The target is a TlpA family protein disulfide reductase from Gammaproteobacteria.

Target sequence: MLKRLTSLMIVLTCLSASCFASDDTKPLQEFADFKAQHKGKVIYLDFWASWCTPCRKSFPWMNDMQAKYQQAGLVVVSVNLDSKRDNAIAFLQQTPADFHILYDEKGLLAKQFKLKGMPSSYLFNREGELVSAHTGFNGTKKVLYEQEITQQLAQ

Starting nanobody sequence: QVQLVESGGGLVQAGGSLRLSCAASGSNFSLGNLGWYRQAPGKERELVAAIYSNGLIVYADSVKGRFTISRDNAKNTVYLQMNSLKPEDTAVYYCNFEIKVPGGNRPRYEDYWGKGTPVTVSS

Backbone model:
Amino acid sequence: MLKRLTSLMIVLTCLSASCFASDDTKPLQEFADFKAQHKGKVIYLDFWASWCTPCRKSFPWMNDMQAKYQQAGLVVVSVNLDSKRDNAIAFLQQTPADFHILYDEKGLLAKQFKLKGMPSSYLFNREGELVSAHTGFNGTKKVLYEQEITQQLAQ
Amino acid sequence: QVQLVESGGGLVQAGGSLRLSCAASGSNFSLGNLGWYRQAPGKERELVAAIYSNGLIVYADSVKGRFTISRDNAKNTVYLQMNSLKPEDTAVYYCNFEIKVPGGNRPRYEDYWGKGTPVTVSS
Repeated sequence: MLKRLTSLMIVLTCLSASCFASDDTKPLQEFADFKAQHKGKVIYLDFWASWCTPCRKSFPWMNDMQAKYQQAGLVVVSVNLDSKRDNAIAFLQQTPADFHILYDEKGLLAKQFKLKGMPSSYLFNREGELVSAHTGFNGTKKVLYEQEITQQLAQ
Repeated sequence: QVQLVESGGGLVQAGGSLRLSCAASGSNFSLGNLGWYRQAPGKERELVAAIYSNGLIVYADSVKGRFTISRDNAKNTVYLQMNSLKPEDTAVYYCNFEIKVPGGNRPRYEDYWGKGTPVTVSS
């Protein structure tokens, strides 16, 4: 009987704390959890929004990178910055992603990364360290980005 | 349509060496990615080494500095030189050939696997 009452009080306490803290920090925690889940992998992190035309062009390339290098240890993740999630859903119906999507509707992750434009990309080595950051995407830049990915995969 | 035949496995004492070979039949060998995987009894199959058509080479941490992967496109053959062998290297070793194929809206890769060659490292 005492253990059951203690469990109920713990649940109530957790609910109060969760409501106050978790809504403001959820995307930061989700990214931290993602990095922990993929320890030892090279992580290519992208930022996008549905209104970003060059972002649409990068998705087929990111699908190819994920498929091509999955067994070598690449994980691709993209963070959506739309304030209205329905816009992101509509974008993804037209532009499918074969990689992880995180949502940052309040811009907390974008602020942490000091995002200056879109698309932006960040490359993490197998130790979880940031080793490269870029703004923009085009045919020339995708060649450079793949070269950086393969340099880190070779480590 | 692609057939892979591994050879070079066997029984070896700890500290010894073996060279595995995998001969591929079929076209487009130089366009594909080649890998060696291993599976010990009761364990999941794991990547040992891969060599990509673009020249990328990767190794599992447990074999770095001891194993060397190479490919000979003229002979349609991939090799795994295994030095300083340990009992933990005991497994069935599989050759893998992966190639990108034409697909609709998403990239598609076809995988081909050999039947495997057993390697036993005695202490």

Everything reported here, structures and outcomes alike, was computed by a structure prediction model, and none of it has been tested in the laboratory.

The first step was V58→W, in CDR2 of the nanobody (residues of both proteins are numbered sequentially along the chains shown). The mutant was a much poorer predicted binder, so the starting design stayed as the baseline. V58 had packed against the target's A72, a small residue on a helix. With tryptophan there, the model no longer gave a dependable placement of the nanobody, so the new contacts are unknown. A likely reason is size: valine suits a spot beside a small alanine, while the much bulkier indole may not fit.

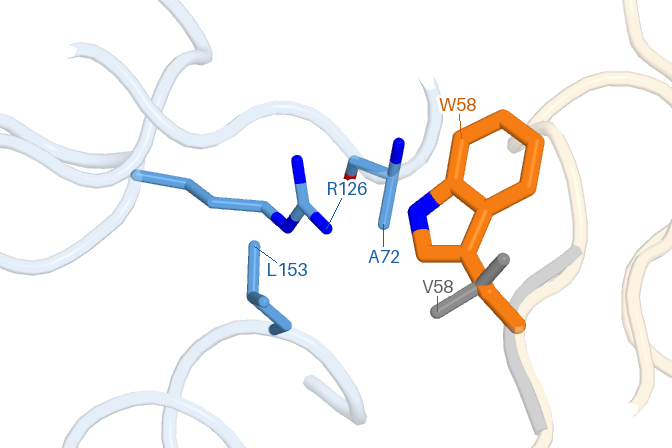
V58→W modelled in the baseline's pose, with the old side chain in gray, the new one in orange and target residues A72, R126 and L153 in blue. In every panel, a dashed line is a polar contact in that particular model; the text counts only contacts that most of the models share.

The next step stayed in CDR2 with N54→F. This mutation was expected to hurt binding badly, and the baseline did not change. N54 had made a hydrogen bond to the target's Y69. Phenylalanine has no polar group in its side chain to replace that bond, which probably accounts for at least part of the loss. The model found no trustworthy pose for the mutant, so whether the new ring touched anything useful cannot be said.

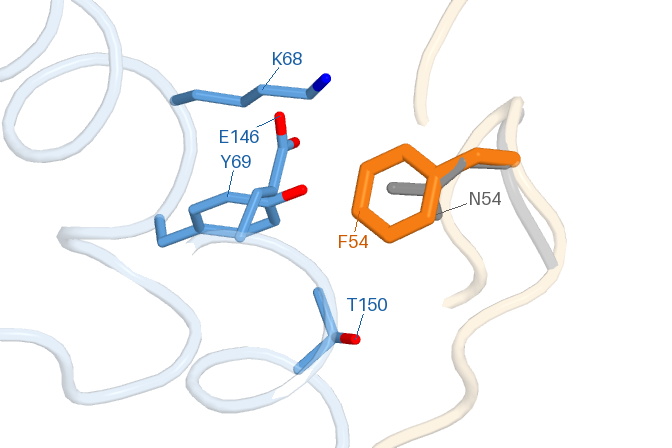
N54→F modelled in the baseline's pose, near target residues K68, Y69, E146 and T150.

In CDR3, E98→M replaced a negatively charged side chain with a nonpolar one. The result was a much better predicted binder, and M98 was carried forward into the baseline. The contacts offer little explanation: E98 had only grazed the target's K68, and M98 did much the same. On charge alone, glutamate should have suited a lysine, so the gain is surprising. Removing the negative charge may have helped in some less direct way, but the predicted interface does not show how.

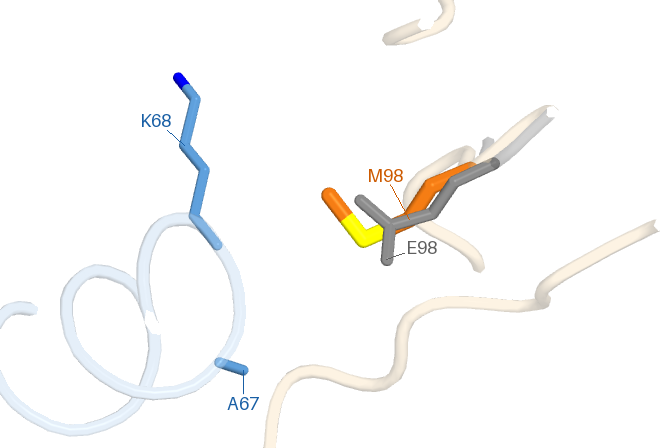
E98→M beside target residues A67 and K68.

L56→K returned to CDR2, and it made a much poorer predicted binder; the baseline kept its leucine. L56 had packed against four target residues, Y69, T150, L153 and A154, making it one of the most broadly buried side chains in the interface. The lysine version had no reliable pose. The simplest inference is that a positive charge was poorly suited to a largely nonpolar pocket.

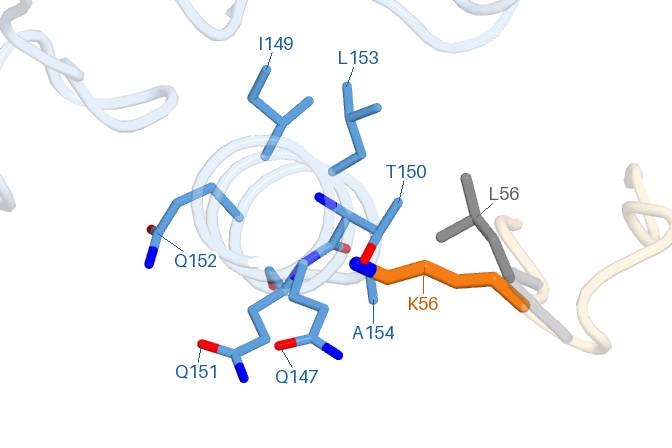
L56→K modelled in the baseline's pose, with target residues including T150, L153 and A154.

The same position then received proline, L56→P. Again the mutation was expected to do serious harm, and it was not kept. The leucine's contacts with the target's Y69, T150, L153 and A154 were the ones at stake, and the model could not place the mutant with any confidence. Proline is nonpolar, so polarity cannot be blamed here. Its compact, rigid ring may simply have filled the pocket less well than leucine's flexible branched chain.

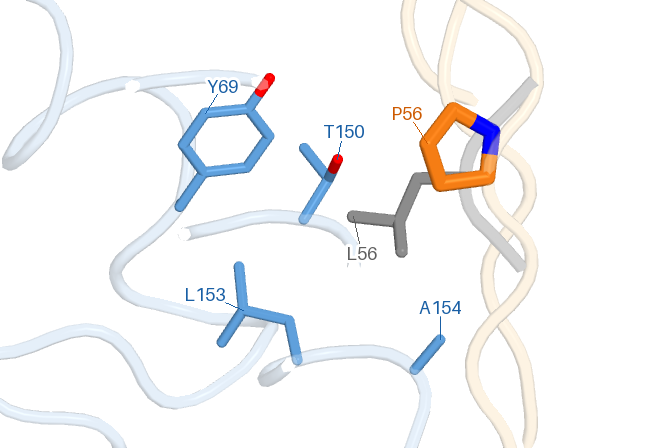
L56→P modelled in the baseline's pose, near target residues Y69, T150, L153 and A154.

Y52→R, also in CDR2, was the following step. It gave a far poorer predicted binder, leaving the baseline as it was. Y52's side chain had made a hydrogen bond to the backbone of the target's K68, while its ring packed against K68, Y69 and A72. No dependable pose was predicted for arginine. One plausible cause is charge, since the mutation set a positive side chain next to the target's own lysine.

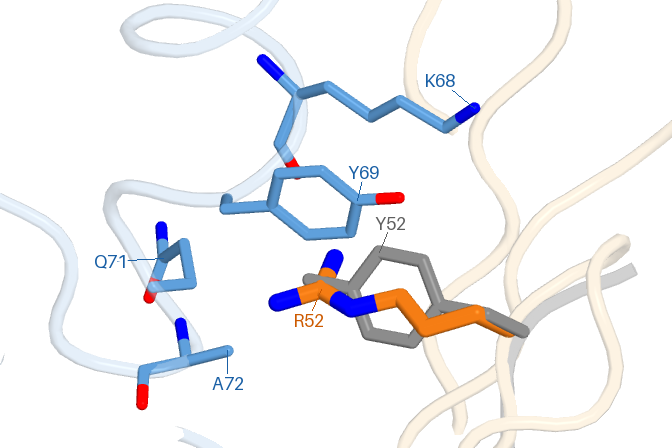
Y52→R modelled in the baseline's pose, near target residues K68, Y69, Q71 and A72.

P107→T changed a CDR3 residue facing the target's D64. The mutant was a better predicted binder, a plain gain though not as large as the one from E98→M, and T107 joined M98 in the baseline. Both the proline and the threonine packed against D64. The visible difference lay next door, where the binder's Y109 now packed against D64 as well as bonding to it. A small polar side chain may be more at ease than proline beside an acidic residue, though the contacts hint at this rather than prove it.

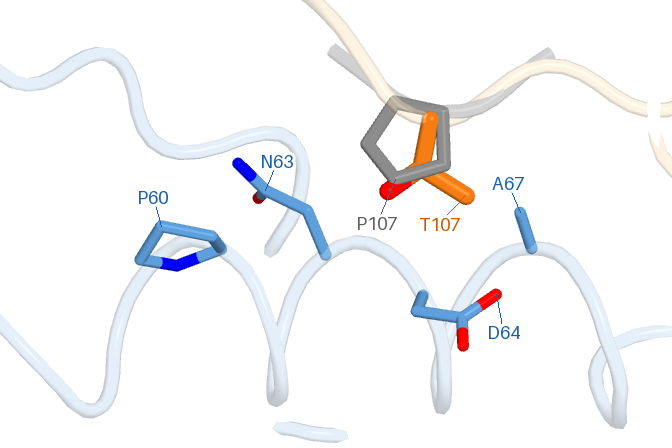
P107→T near target residues P60, N63, D64 and A67.

Y109→F, in CDR3, removed a single hydroxyl group. Small as it was, the mutation was expected to hurt binding severely, and the baseline kept its tyrosine. Y109 had made a hydrogen bond to the target's D64 while packing against D64, A67 and K68. Phenylalanine kept all of that packing and lost only the hydrogen bond. Because so little else changed, this is an unusually clean comparison: the loss probably came from leaving D64 without its polar partner.

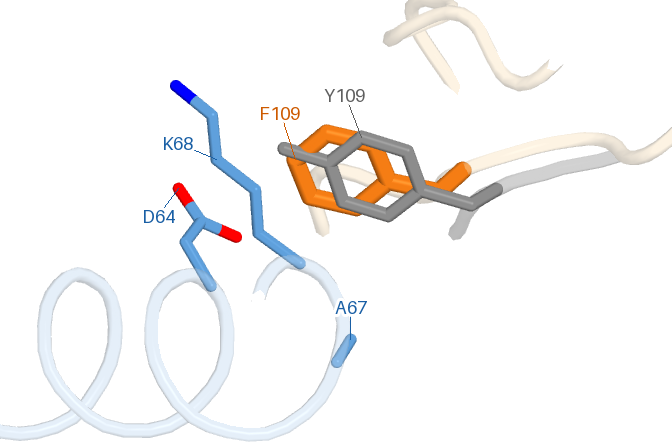
Y109→F near target residues D64, A67 and K68.

Y52→N brought a second replacement to that CDR2 position. It too was a far poorer predicted binder, and the baseline held. The tyrosine's hydrogen bond to the backbone of the target's K68 and its packing against K68, Y69 and A72 were again at risk, and again the model offered no firm pose. Asparagine is polar but uncharged, so repulsion from K68 cannot be the whole story at this position. What arginine and asparagine share is the lack of an aromatic ring, and that loss fits both results.

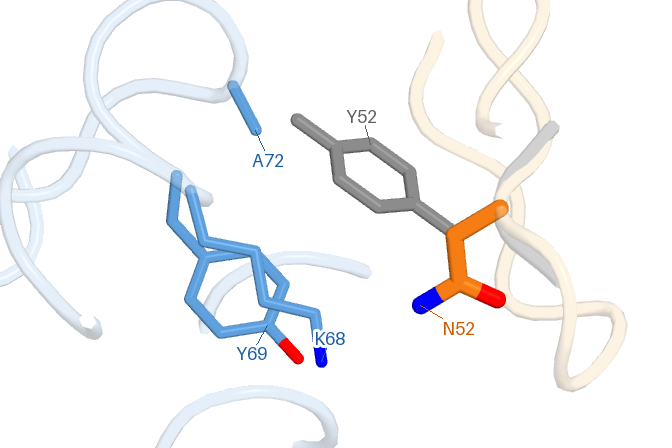
Y52→N modelled in the baseline's pose, near target residues K68, Y69 and A72.

M98→N revisited the CDR3 position that had earlier changed from glutamate. This time the prediction barely moved: the mutant was about as good a predicted binder as the baseline, which therefore kept methionine. In the current baseline M98 packed against the target's K68, whereas N98 had no lasting contact with the target. That contact thus seems to contribute little. Methionine and asparagine are both uncharged, which fits the idea that losing glutamate's charge mattered more than gaining any particular side chain.

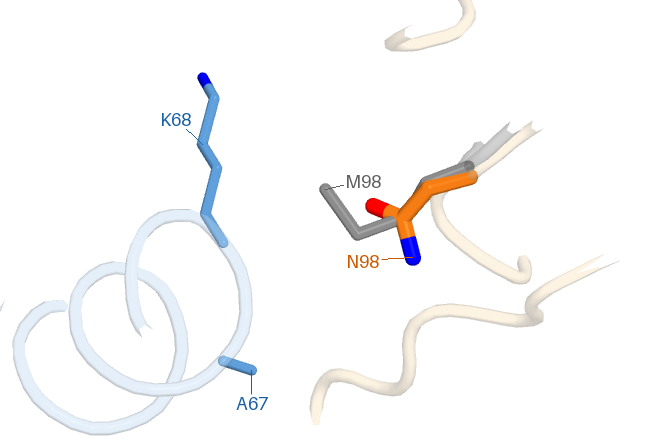
M98→N near target residues A67 and K68.

With Y109→R, a positive charge took the place of the CDR3 tyrosine. The outcome was a much poorer predicted binder, and the mutation was dropped. Y109 had bonded to the target's D64 and packed against D64, A67 and K68; for arginine, no pose could be relied on. Opposite charges might have been thought to favor arginine beside D64, yet that attraction was evidently not enough in the model. The missing aromatic ring is a reasonable suspect.

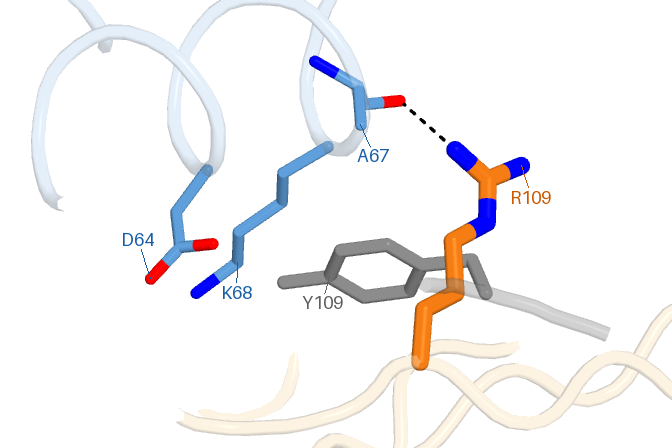
Y109→R near target residues D64, A67 and K68.

L56→Q put an uncharged polar side chain into the CDR2 pocket. It was expected to weaken binding greatly, so leucine remained in the baseline. The contacts of L56 with the target's Y69, T150, L153 and A154 had no confirmed replacement, as the mutant's pose was uncertain. Glutamine carries no charge, so the earlier failure of lysine need not have been about charge alone. Polarity itself appears unwelcome among these mostly nonpolar neighbors.

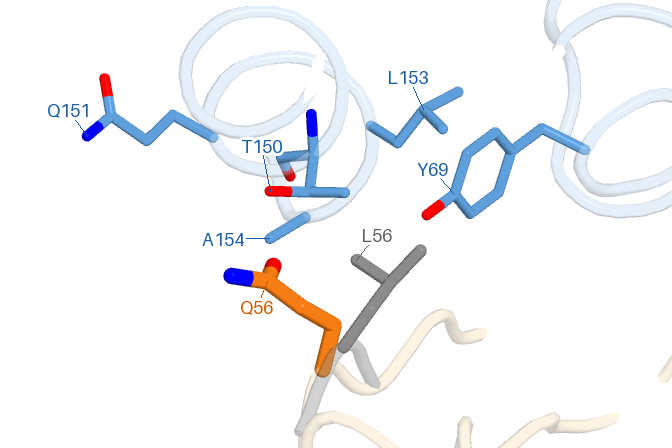
L56→Q modelled in the baseline's pose, near target residues Y69, T150, Q151, L153 and A154.

L56→M kept the position nonpolar. Even so, the mutant was a poorer predicted binder, by a plain margin rather than the large one seen with lysine, proline or glutamine, and the baseline stood. Methionine still packed against the target's Y69, T150 and L153 but lost A154. Elsewhere, the binder's V58 lost its contact with A72, while R106 gained packing against D98. Methionine's longer, unbranched chain probably matched the pocket less closely than leucine.

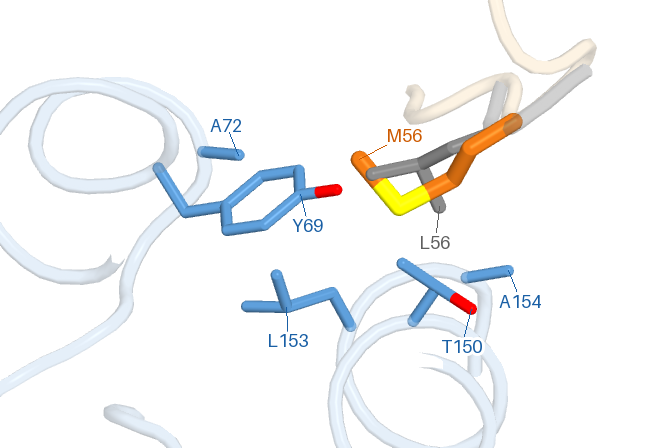
L56→M near target residues Y69, A72, T150, L153 and A154.

Y109→V replaced the CDR3 tyrosine with a small nonpolar side chain. This was another much poorer predicted binder, and the baseline was unchanged. Valine can supply neither the hydrogen bond to the target's D64 nor the broad aromatic surface that had packed against D64, A67 and K68. Either lack could explain the result, and with no dependable pose the two cannot be separated here.

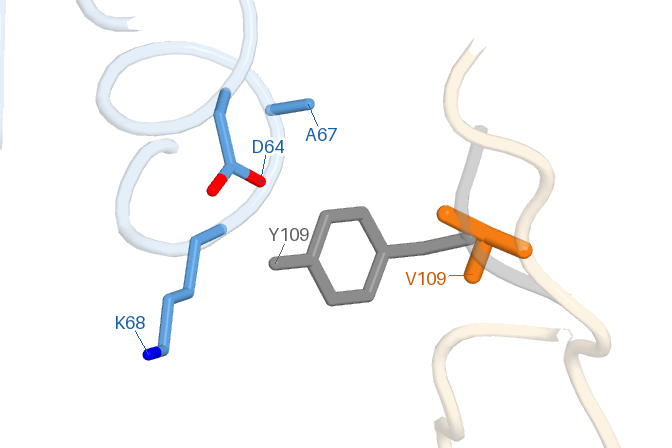
Y109→V modelled in the baseline's pose, near target residues D64, A67 and K68.

T107→K placed a long, positively charged side chain in CDR3 where threonine had packed against the target's D64. It was expected to hurt binding badly, and threonine was retained. The lysine made no steady contact with the target, despite the nearby acid. A hydrogen bond from the binder's Y37 to the target's Q71 appeared, but did not make up for the damage. Lysine's length may have prevented it from settling where the compact threonine had fitted.

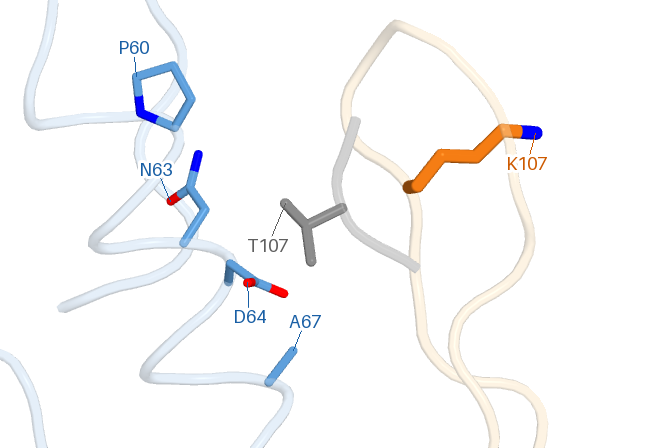
T107→K near target residues P60, N63, D64 and A67.

The best design overall was therefore the starting nanobody with E98→M and P107→T, a much better predicted binder than the original.

Final nanobody sequence: QVQLVESGGGLVQAGGSLRLSCAASGSNFSLGNLGWYRQAPGKERELVAAIYSNGLIVYADSVKGRFTISRDNAKNTVYLQMNSLKPEDTAVYYCNFMIKVPGGNRTRYEDYWGKGTPVTVSS

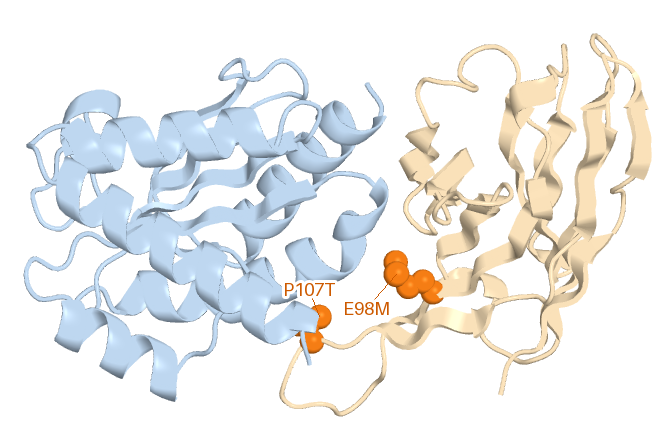
The whole final complex, with the target in pale blue, the nanobody in pale orange and the side chains that differ from the start shown as orange spheres.

For this target, the predictions favor a CDR2 that presents a snug, mostly nonpolar face to the helices. Position 56 wants leucine: methionine was a tolerable but poorer fit, and charged, polar or rigid substitutes fared much worse. Position 52 wants tyrosine, for its ring and its bond to the K68 backbone. Position 58 suits a small nonpolar residue beside A72, and position 54 a polar one that can bond to Y69, though each of these rests on a single substitution.

In CDR3, D64 is the center of attention. Position 109 needs tyrosine's hydroxyl, as phenylalanine showed, and probably its ring too. Position 107 favors small, polar threonine over proline, and strongly over lysine. Position 98 is best left without glutamate's negative charge, but the reason remains unclear and the choice between methionine and asparagine hardly matters. The binder's K100 and R106 form salt bridges with D64 and D98, and K64 bonds to the backbone of Q155; none of these was varied, so keeping them is a sensible precaution rather than a demonstrated need. Above all, avoid adding positive charge at 52, 56, 107 or 109, even where an acidic target residue seems to invite it.